The target is a DUF2203 family protein from Chloroflexota.

Target sequence: MMESDQFTLDEANALVPWLAETFRKLELVRQEYVTLQERISDLAKRSGSDDETAQLAASAELLARQIEEAVEDILDRGIIVRDVAIGLVDFPSQREGREVYLCWIGGEERIDFWHETNRGFSHRERL

Starting nanobody, numbered sequentially along the chain: EVQLVESGGGVVQPGGSLRLSCVASRIDFGARILAWYRQTPGNQRDWLATISTSGSTYYADSVKGRFTVSRDNAKNTVYLQMNSLRPEDTALYYCRDWIVGYWGQGTLVTVSS

Here is the predicted structure of the unmutated complex.
Amino acid sequence: MMESDQFTLDEANALVPWLAETFRKLELVRQEYVTLQERISDLAKRSGSDDETAQLAASAELLARQIEEAVEDILDRGIIVRDVAIGLVDFPSQREGREVYLCWIGGEERIDFWHETNRGFSHRERL
Amino acid sequence: EVQLVESGGGVVQPGGSLRLSCVASRIDFGARILAWYRQTPGNQRDWLATISTSGSTYYADSVKGRFTVSRDNAKNTVYLQMNSLRPEDTALYYCRDWIVGYWGQGTLVTVSS
Repeated sequence: MMESDQFTLDEANALVPWLAETFRKLELVRQEYVTLQERISDLAKRSGSDDETAQLAASAELLARQIEEAVEDILDRGIIVRDVAIGLVDFPSQREGREVYLCWIGGEERIDFWHETNRGFSHRERL
Repeated sequence: EVQLVESGGGVVQPGGSLRLSCVASRIDFGARILAWYRQTPGNQRDWLATISTSGSTYYADSVKGRFTVSRDNAKNTVYLQMNSLRPEDTALYYCRDWIVGYWGQGTLVTVSS
């Protein structure tokens, strides 16, 4: 019999400060990554130095790995990551004896919303 | 700007297999983290699988053991091998640049019972 990795509301809310800090740091790295990818694209258009493009690509890979590590930490706790760019996650949970998702998006101070497992952010309901 | 084009969708019987491809153009593919999502009408796009820059893979519980994501950096391509398909796998399948957030146009998979 497999154990369900489910959160109570209190357990999920206890992780919100950590999630908020994780996504705050991740957003800084993501912004640097996006800027770097735009610069790589611009250099490719100008037939610029292969060495500069290679150095920028290596830097982008390091940033991608930082993002991967942060996401792995979230996934290892049983939290579903829906959208890294806006910090949208779902916590597996129960409501009235059935499986639901507790829904959190970056910037929210606590978890106030849930939705059915076949629904998403746009159909979430207040707890 | 990244262009992502999915292909390989089609109609398959339950228990069958399909291999989806996503070709990325004009990007530093090796530094990109690629993911697969799927969507049915009226629902959110559900994350399925992610493949890291180093080739590490992560899967949603609903597809673990049945789907395999892989990449071929020389061809700027990420693949989704789908085995043991079920009717509930019927959906529009999307490839995504997971960090920047670009989406492909989608490829339809229909599992007909």

Every structure and every effect on binding described here is predicted by computation, not measured.

The first variant carries R32V in the nanobody's CDR1, where the arginine lies against target Q37 and hydrogen-bonds to it. The modelled interface is essentially unchanged, so the starting design remains the running best. Valine only brushes target Y33 and Q37, which suggests that the arginine's hydrogen bond contributes little overall.

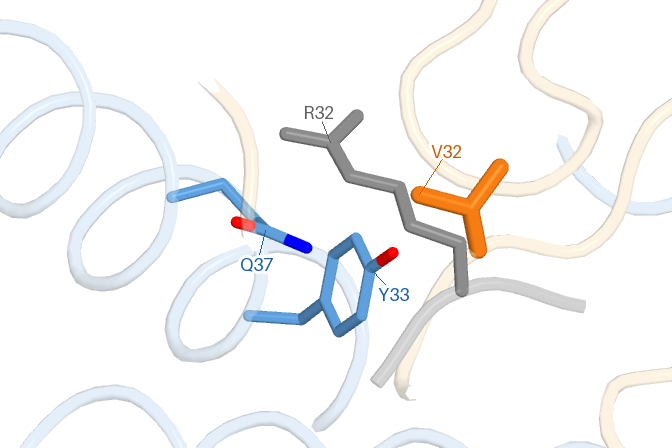
R32V near target Y33 and Q37, with the old side chain in gray, the new one in orange and target residues in blue. Each close-up shows one of several predicted models, with close polar atoms joined by dashes; the text follows the consensus of the predictions, so the two can differ.

R96V replaces a CDR3 arginine that forms a salt bridge with target D83. The modelled interface deteriorates, and the swap is dropped. Valine, short and uncharged, makes no lasting contact with the target, so the lost charge pair is the likely cost.

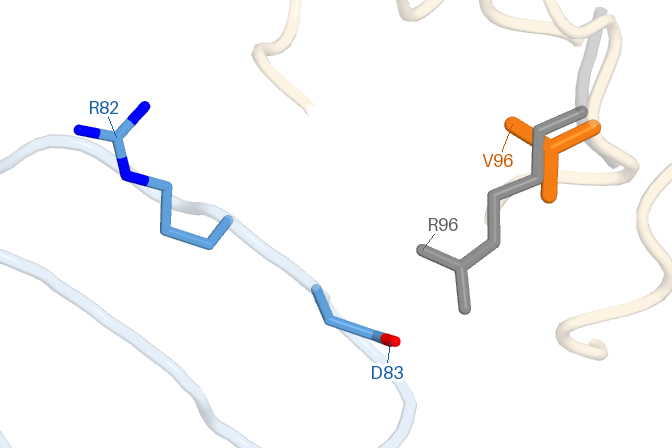
R96V beside target R82 and D83.

In CDR1, I33R puts arginine in place of an isoleucine that rests against A64 and E68 on a target helix. Here the modelled interface deteriorates sharply. The variant cannot be placed on the target with confidence, so its contacts are unknown. Arginine might seem a natural partner for E68, but a long, charged side chain may fit poorly where a compact hydrocarbon sat.

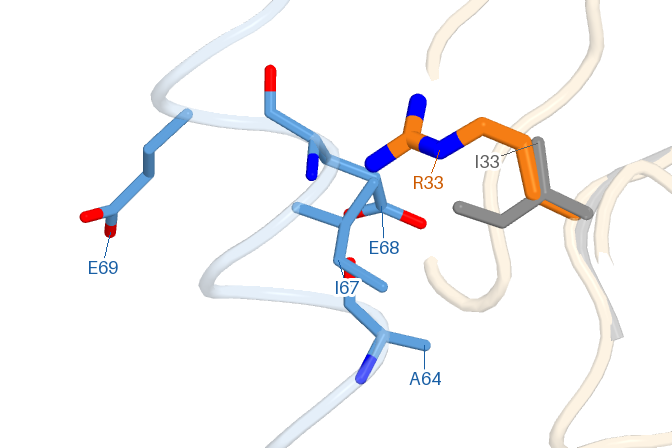
I33R overlaid on the running best's pose, with target A64, I67, E68 and E69.

R32Q returns to the CDR1 arginine that bonds to target Q37. With this swap the modelled interface improves, and the variant becomes the running best. The glutamine itself only grazes target Y33, but the binder's R26 now hydrogen-bonds to Y33 and leans on Q37. The benefit may come from a rearrangement of the loop. Removing the arginine is not enough to explain it, since valine brought no gain.

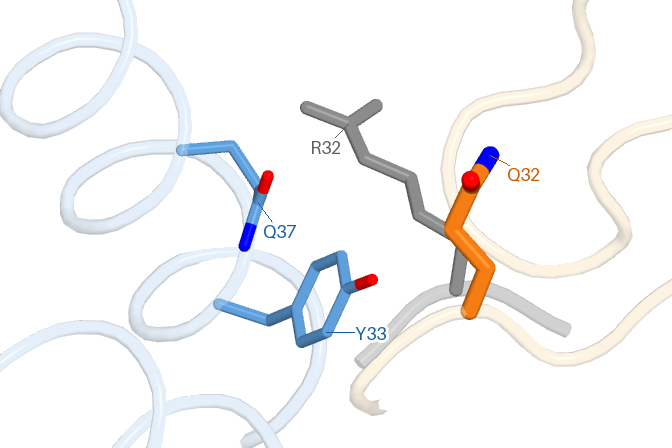
R32Q with target Y33 and Q37.

D28I changes a CDR1 aspartate that, in the running best, touches target I40. The modelled interface improves, and D28I is carried forward with R32Q. The isoleucine settles against target Q37, while the binder's R26 gives up its contacts. Elsewhere on the binder, I27 meets target I40, V100 meets V34, and D97 hydrogen-bonds to Q37. A nonpolar residue probably suits this partly hydrophobic helix face better than a carboxylate, which is costly to strip of water.

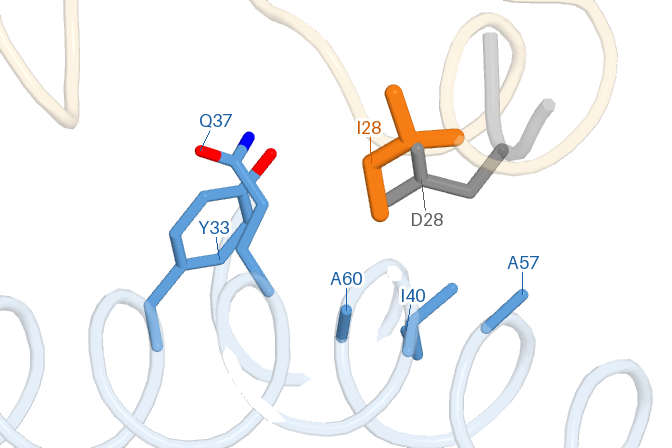
D28I among target Y33, Q37, I40, A57 and A60.

R96Q substitutes glutamine for the CDR3 arginine paired with target D83. The result is a steep deterioration of the modelled interface. Glutamine still hydrogen-bonds to D83, but the nanobody shifts, and its I27 and A31 lose their packing against the target. Taken with R96V, this suggests that the position needs a positive charge, for which a neutral hydrogen bond is no substitute.

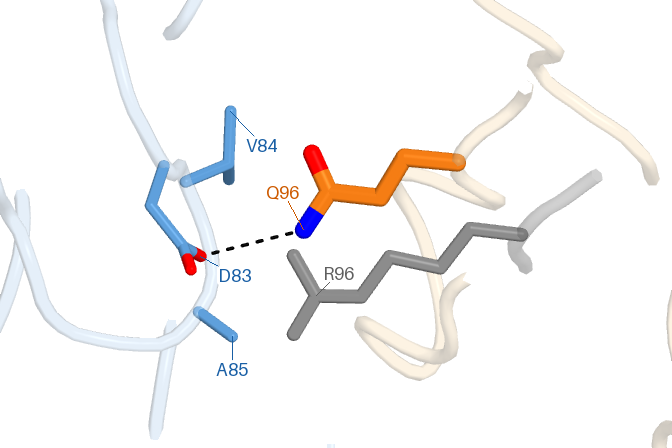
R96Q next to target D83, V84 and A85.

Next door in CDR3, D97N turns the aspartate that hydrogen-bonds to target Q37 into its amide. The modelled interface deteriorates severely. Asparagine holds no steady contact with the target, despite its similar size. The carboxylate may be a better acceptor for Q37 or may help shape the loop, but the lost bond alone hardly explains so large an effect.

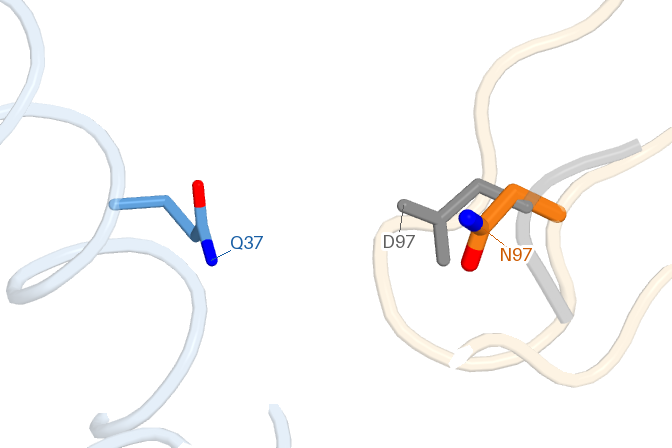
D97N and target Q37.

I99F enlarges a CDR3 residue that nestles among target Y33, A64 and I67 and hydrogen-bonds through its backbone to target R30. In this variant the modelled interface deteriorates greatly. Phenylalanine keeps all those partners, yet the pose moves, and the binder's I27 loses target I40 while its A31 loses packing with A60 and E61. The ring is probably too bulky for the site and is accommodated at the expense of CDR1.

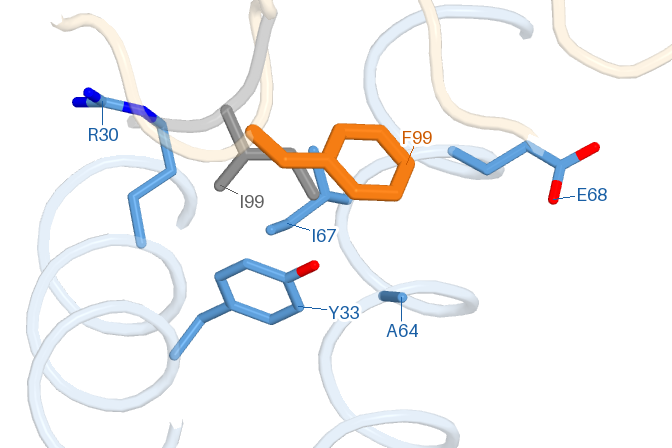
I99F surrounded by target R30, Y33, A64, I67 and E68.

In CDR2, Y58V shortens a tyrosine that lies against target L75. The modelled interface holds steady, and the running best keeps its tyrosine. Valine makes only glancing contact with L75, so the ring's packing there appears dispensable.

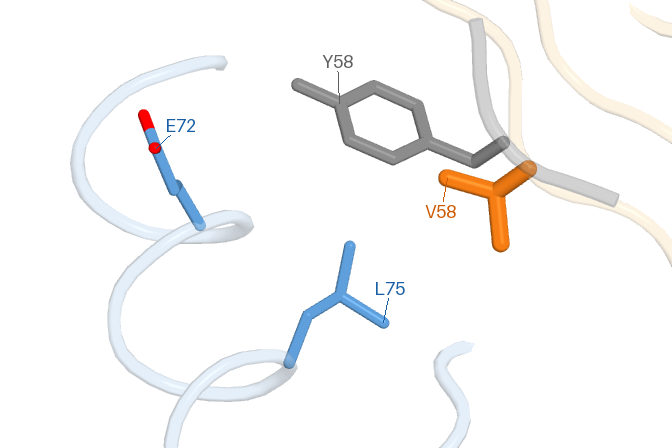
Y58V near target E72 and L75.

A31Y alters a CDR1 alanine that sits against target A60 and E61, with its backbone hydrogen-bonded to target Y33. A large deterioration of the modelled interface follows. The tyrosine touches and hydrogen-bonds to E61, but the backbone bond and the A60 contact are gone, as is the bond from binder D97 to target Q37. A small side chain likely lets the loop approach the target closely enough for these interactions.

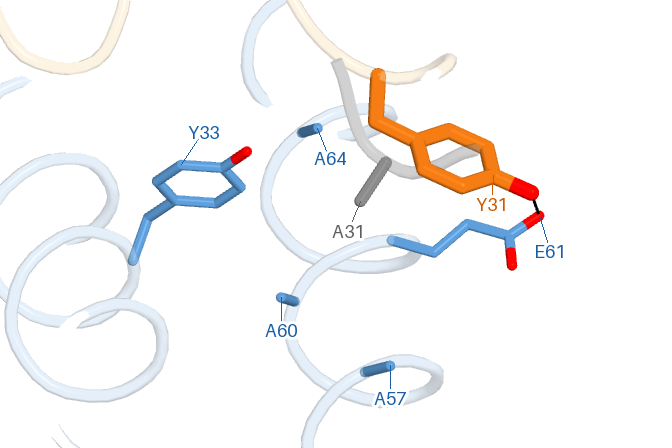
A31Y with target Y33, A57, A60, E61 and A64.

One variant combines G30E in CDR1 with W98Y in CDR3. The glycine just skims target E61, while the tryptophan covers target V71, V81 and V84. With the pair, the modelled interface deteriorates drastically. The glutamate finds no steady partner, and the tyrosine hydrogen-bonds to the backbone of V81 and retains V81 and V84 but loses V71. The binder's D97 and I99 also lose their hydrogen bonds to the target. Poorer coverage of the valines or repulsion from E61 could be responsible, but neither swap is tested alone.

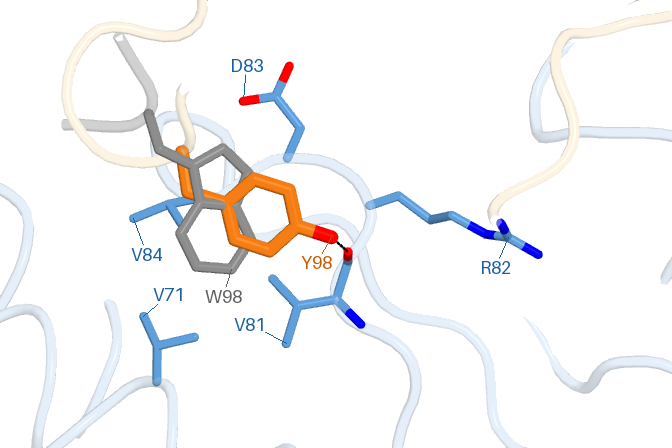
W98Y against target V71, V81, R82, D83 and V84.

Y58Q places glutamine at the CDR2 position where tyrosine contacts target L75. This leaves the modelled interface about where it was, and the swap is not kept. Glutamine also rests on L75. Since aromatic, small nonpolar and polar residues all fare similarly, the position seems permissive.

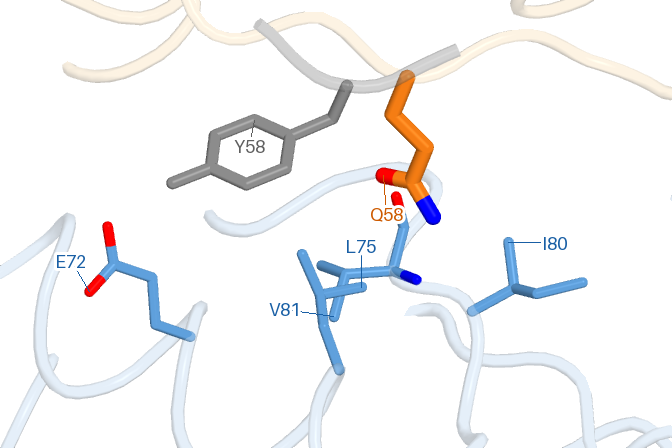
Y58Q beside target E72, L75, I80 and V81.

Back in CDR1, I27S exchanges an isoleucine lying on target I40 for serine. No real change shows in the modelled interface, and the running best stands. Serine lightly touches target I40, A44, T53 and A57, and the binder's Y102 gains a hydrogen bond to target Q37. The hydrophobic contact may be minor, or the new bond may offset its loss.

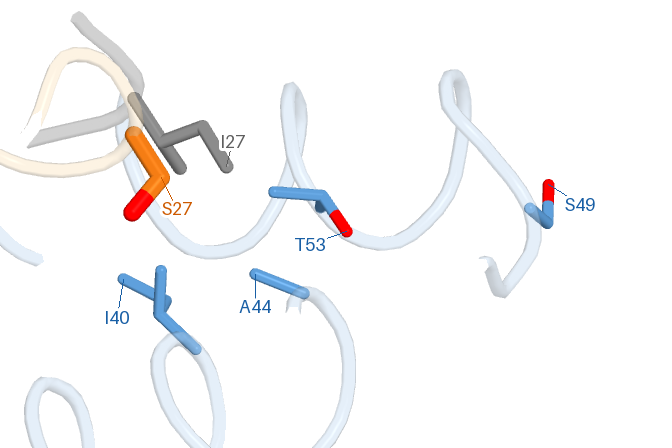
I27S near target I40, A44, S49 and T53.

S52D introduces a negative charge at a CDR2 serine that touches target E68. The modelled interface neither improves nor deteriorates appreciably, so the serine stays. Aspartate maintains the contact but sits close to the like charges of target E68 and E72. Added packing of binder I28 against target I40 and A60 may balance the repulsion, though the contacts do not settle the matter.

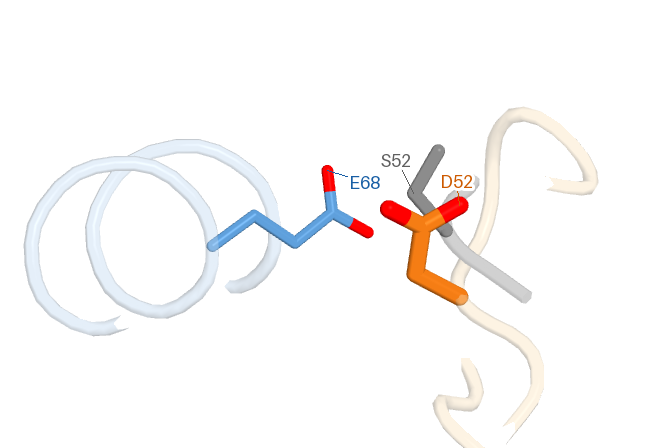
S52D and target E68.

T53N changes the adjacent CDR2 threonine, which lies against target E68 and hydrogen-bonds to it through both backbone and side chain. The modelled interface deteriorates heavily. Asparagine makes only faint contact with target E61, A64, R65 and E68. The binder's S52 picks up a bond to E68, but its D97 loses the one to Q37. Threonine's hydroxyl and backbone amide apparently grip the glutamate in a geometry that asparagine cannot reproduce.

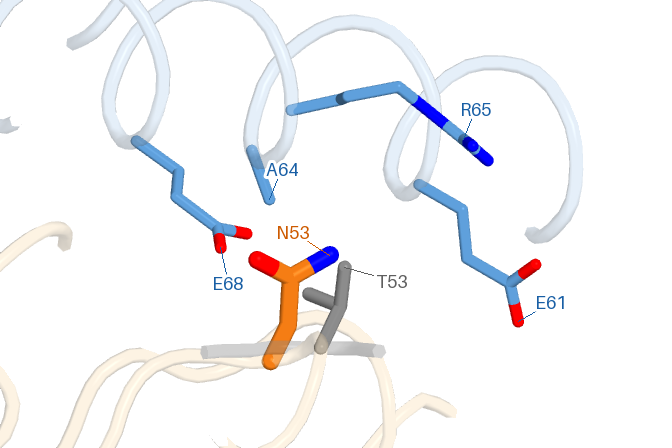
T53N among target E61, A64, R65 and E68.

G30M and S52F are made together, at the CDR1 glycine that skims target E61 and the CDR2 serine that touches target E68. The modelled interface improves, and both swaps join the running best. Methionine lies along E61, phenylalanine spreads over target E68, V71 and E72, and the binder's framework Q44 gains a hydrogen bond to target S122. Both larger side chains plausibly bury more surface, including the hydrocarbon stems of the glutamates, without adding negative charge. Their separate contributions are unknown.

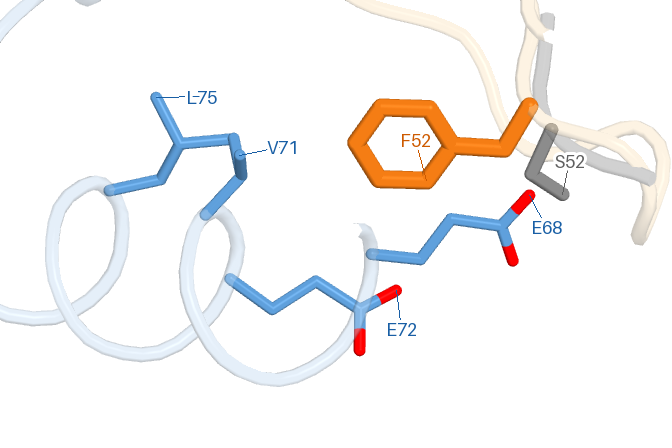
S52F with target E68, V71, E72 and L75.

The best design overall carries D28I, G30M, R32Q and S52F. Its modelled interface is greatly improved over the start and is predicted with confidence.

Final sequence: EVQLVESGGGVVQPGGSLRLSCVASRIIFMAQILAWYRQTPGNQRDWLATIFTSGSTYYADSVKGRFTVSRDNAKNTVYLQMNSLRPEDTALYYCRDWIVGYWGQGTLVTVSS

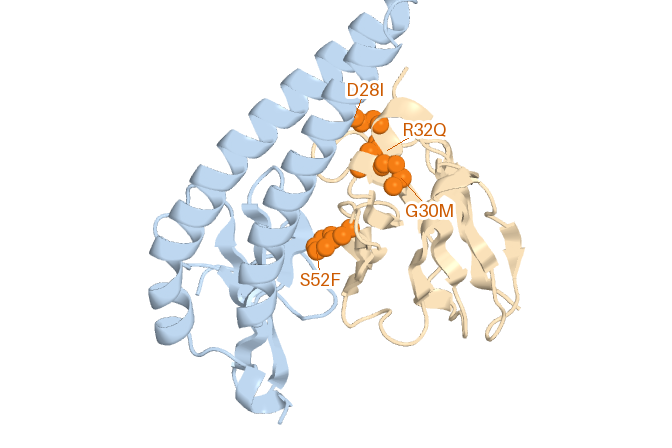
The final complex, with the target in pale blue, the nanobody in pale orange and the side chains that differ from the start as orange spheres.

Against this target, the predictions favor a tightly specified CDR3: a positive charge at binder position 96 for target D83, aspartate at 97 near Q37, and isoleucine at 99 among Y33, A64 and I67. Tryptophan at 98 covers target V71, V81 and V84 and seems worth keeping, although it was changed only in a pair. They also favor a small residue at binder position 31, a compact hydrophobic one at 33, and threonine at 53 to hold target E68. The framework residues Y37, Q44, W47 and D61 add contacts that remain untested.

The predicted gains lie around this core, with a nonpolar side chain at binder position 28, glutamine at 32, and methionine at 30 together with phenylalanine at 52 along the target's glutamate-rich helix. Positions 27 and 58 tolerate the substitutions tried. The changes to avoid are aromatic bulk at 31 or 99, arginine at 33, loss of charge at 96 or 97, and asparagine at 53, even when the replacement looks conservative or offers a hydrogen bond of its own.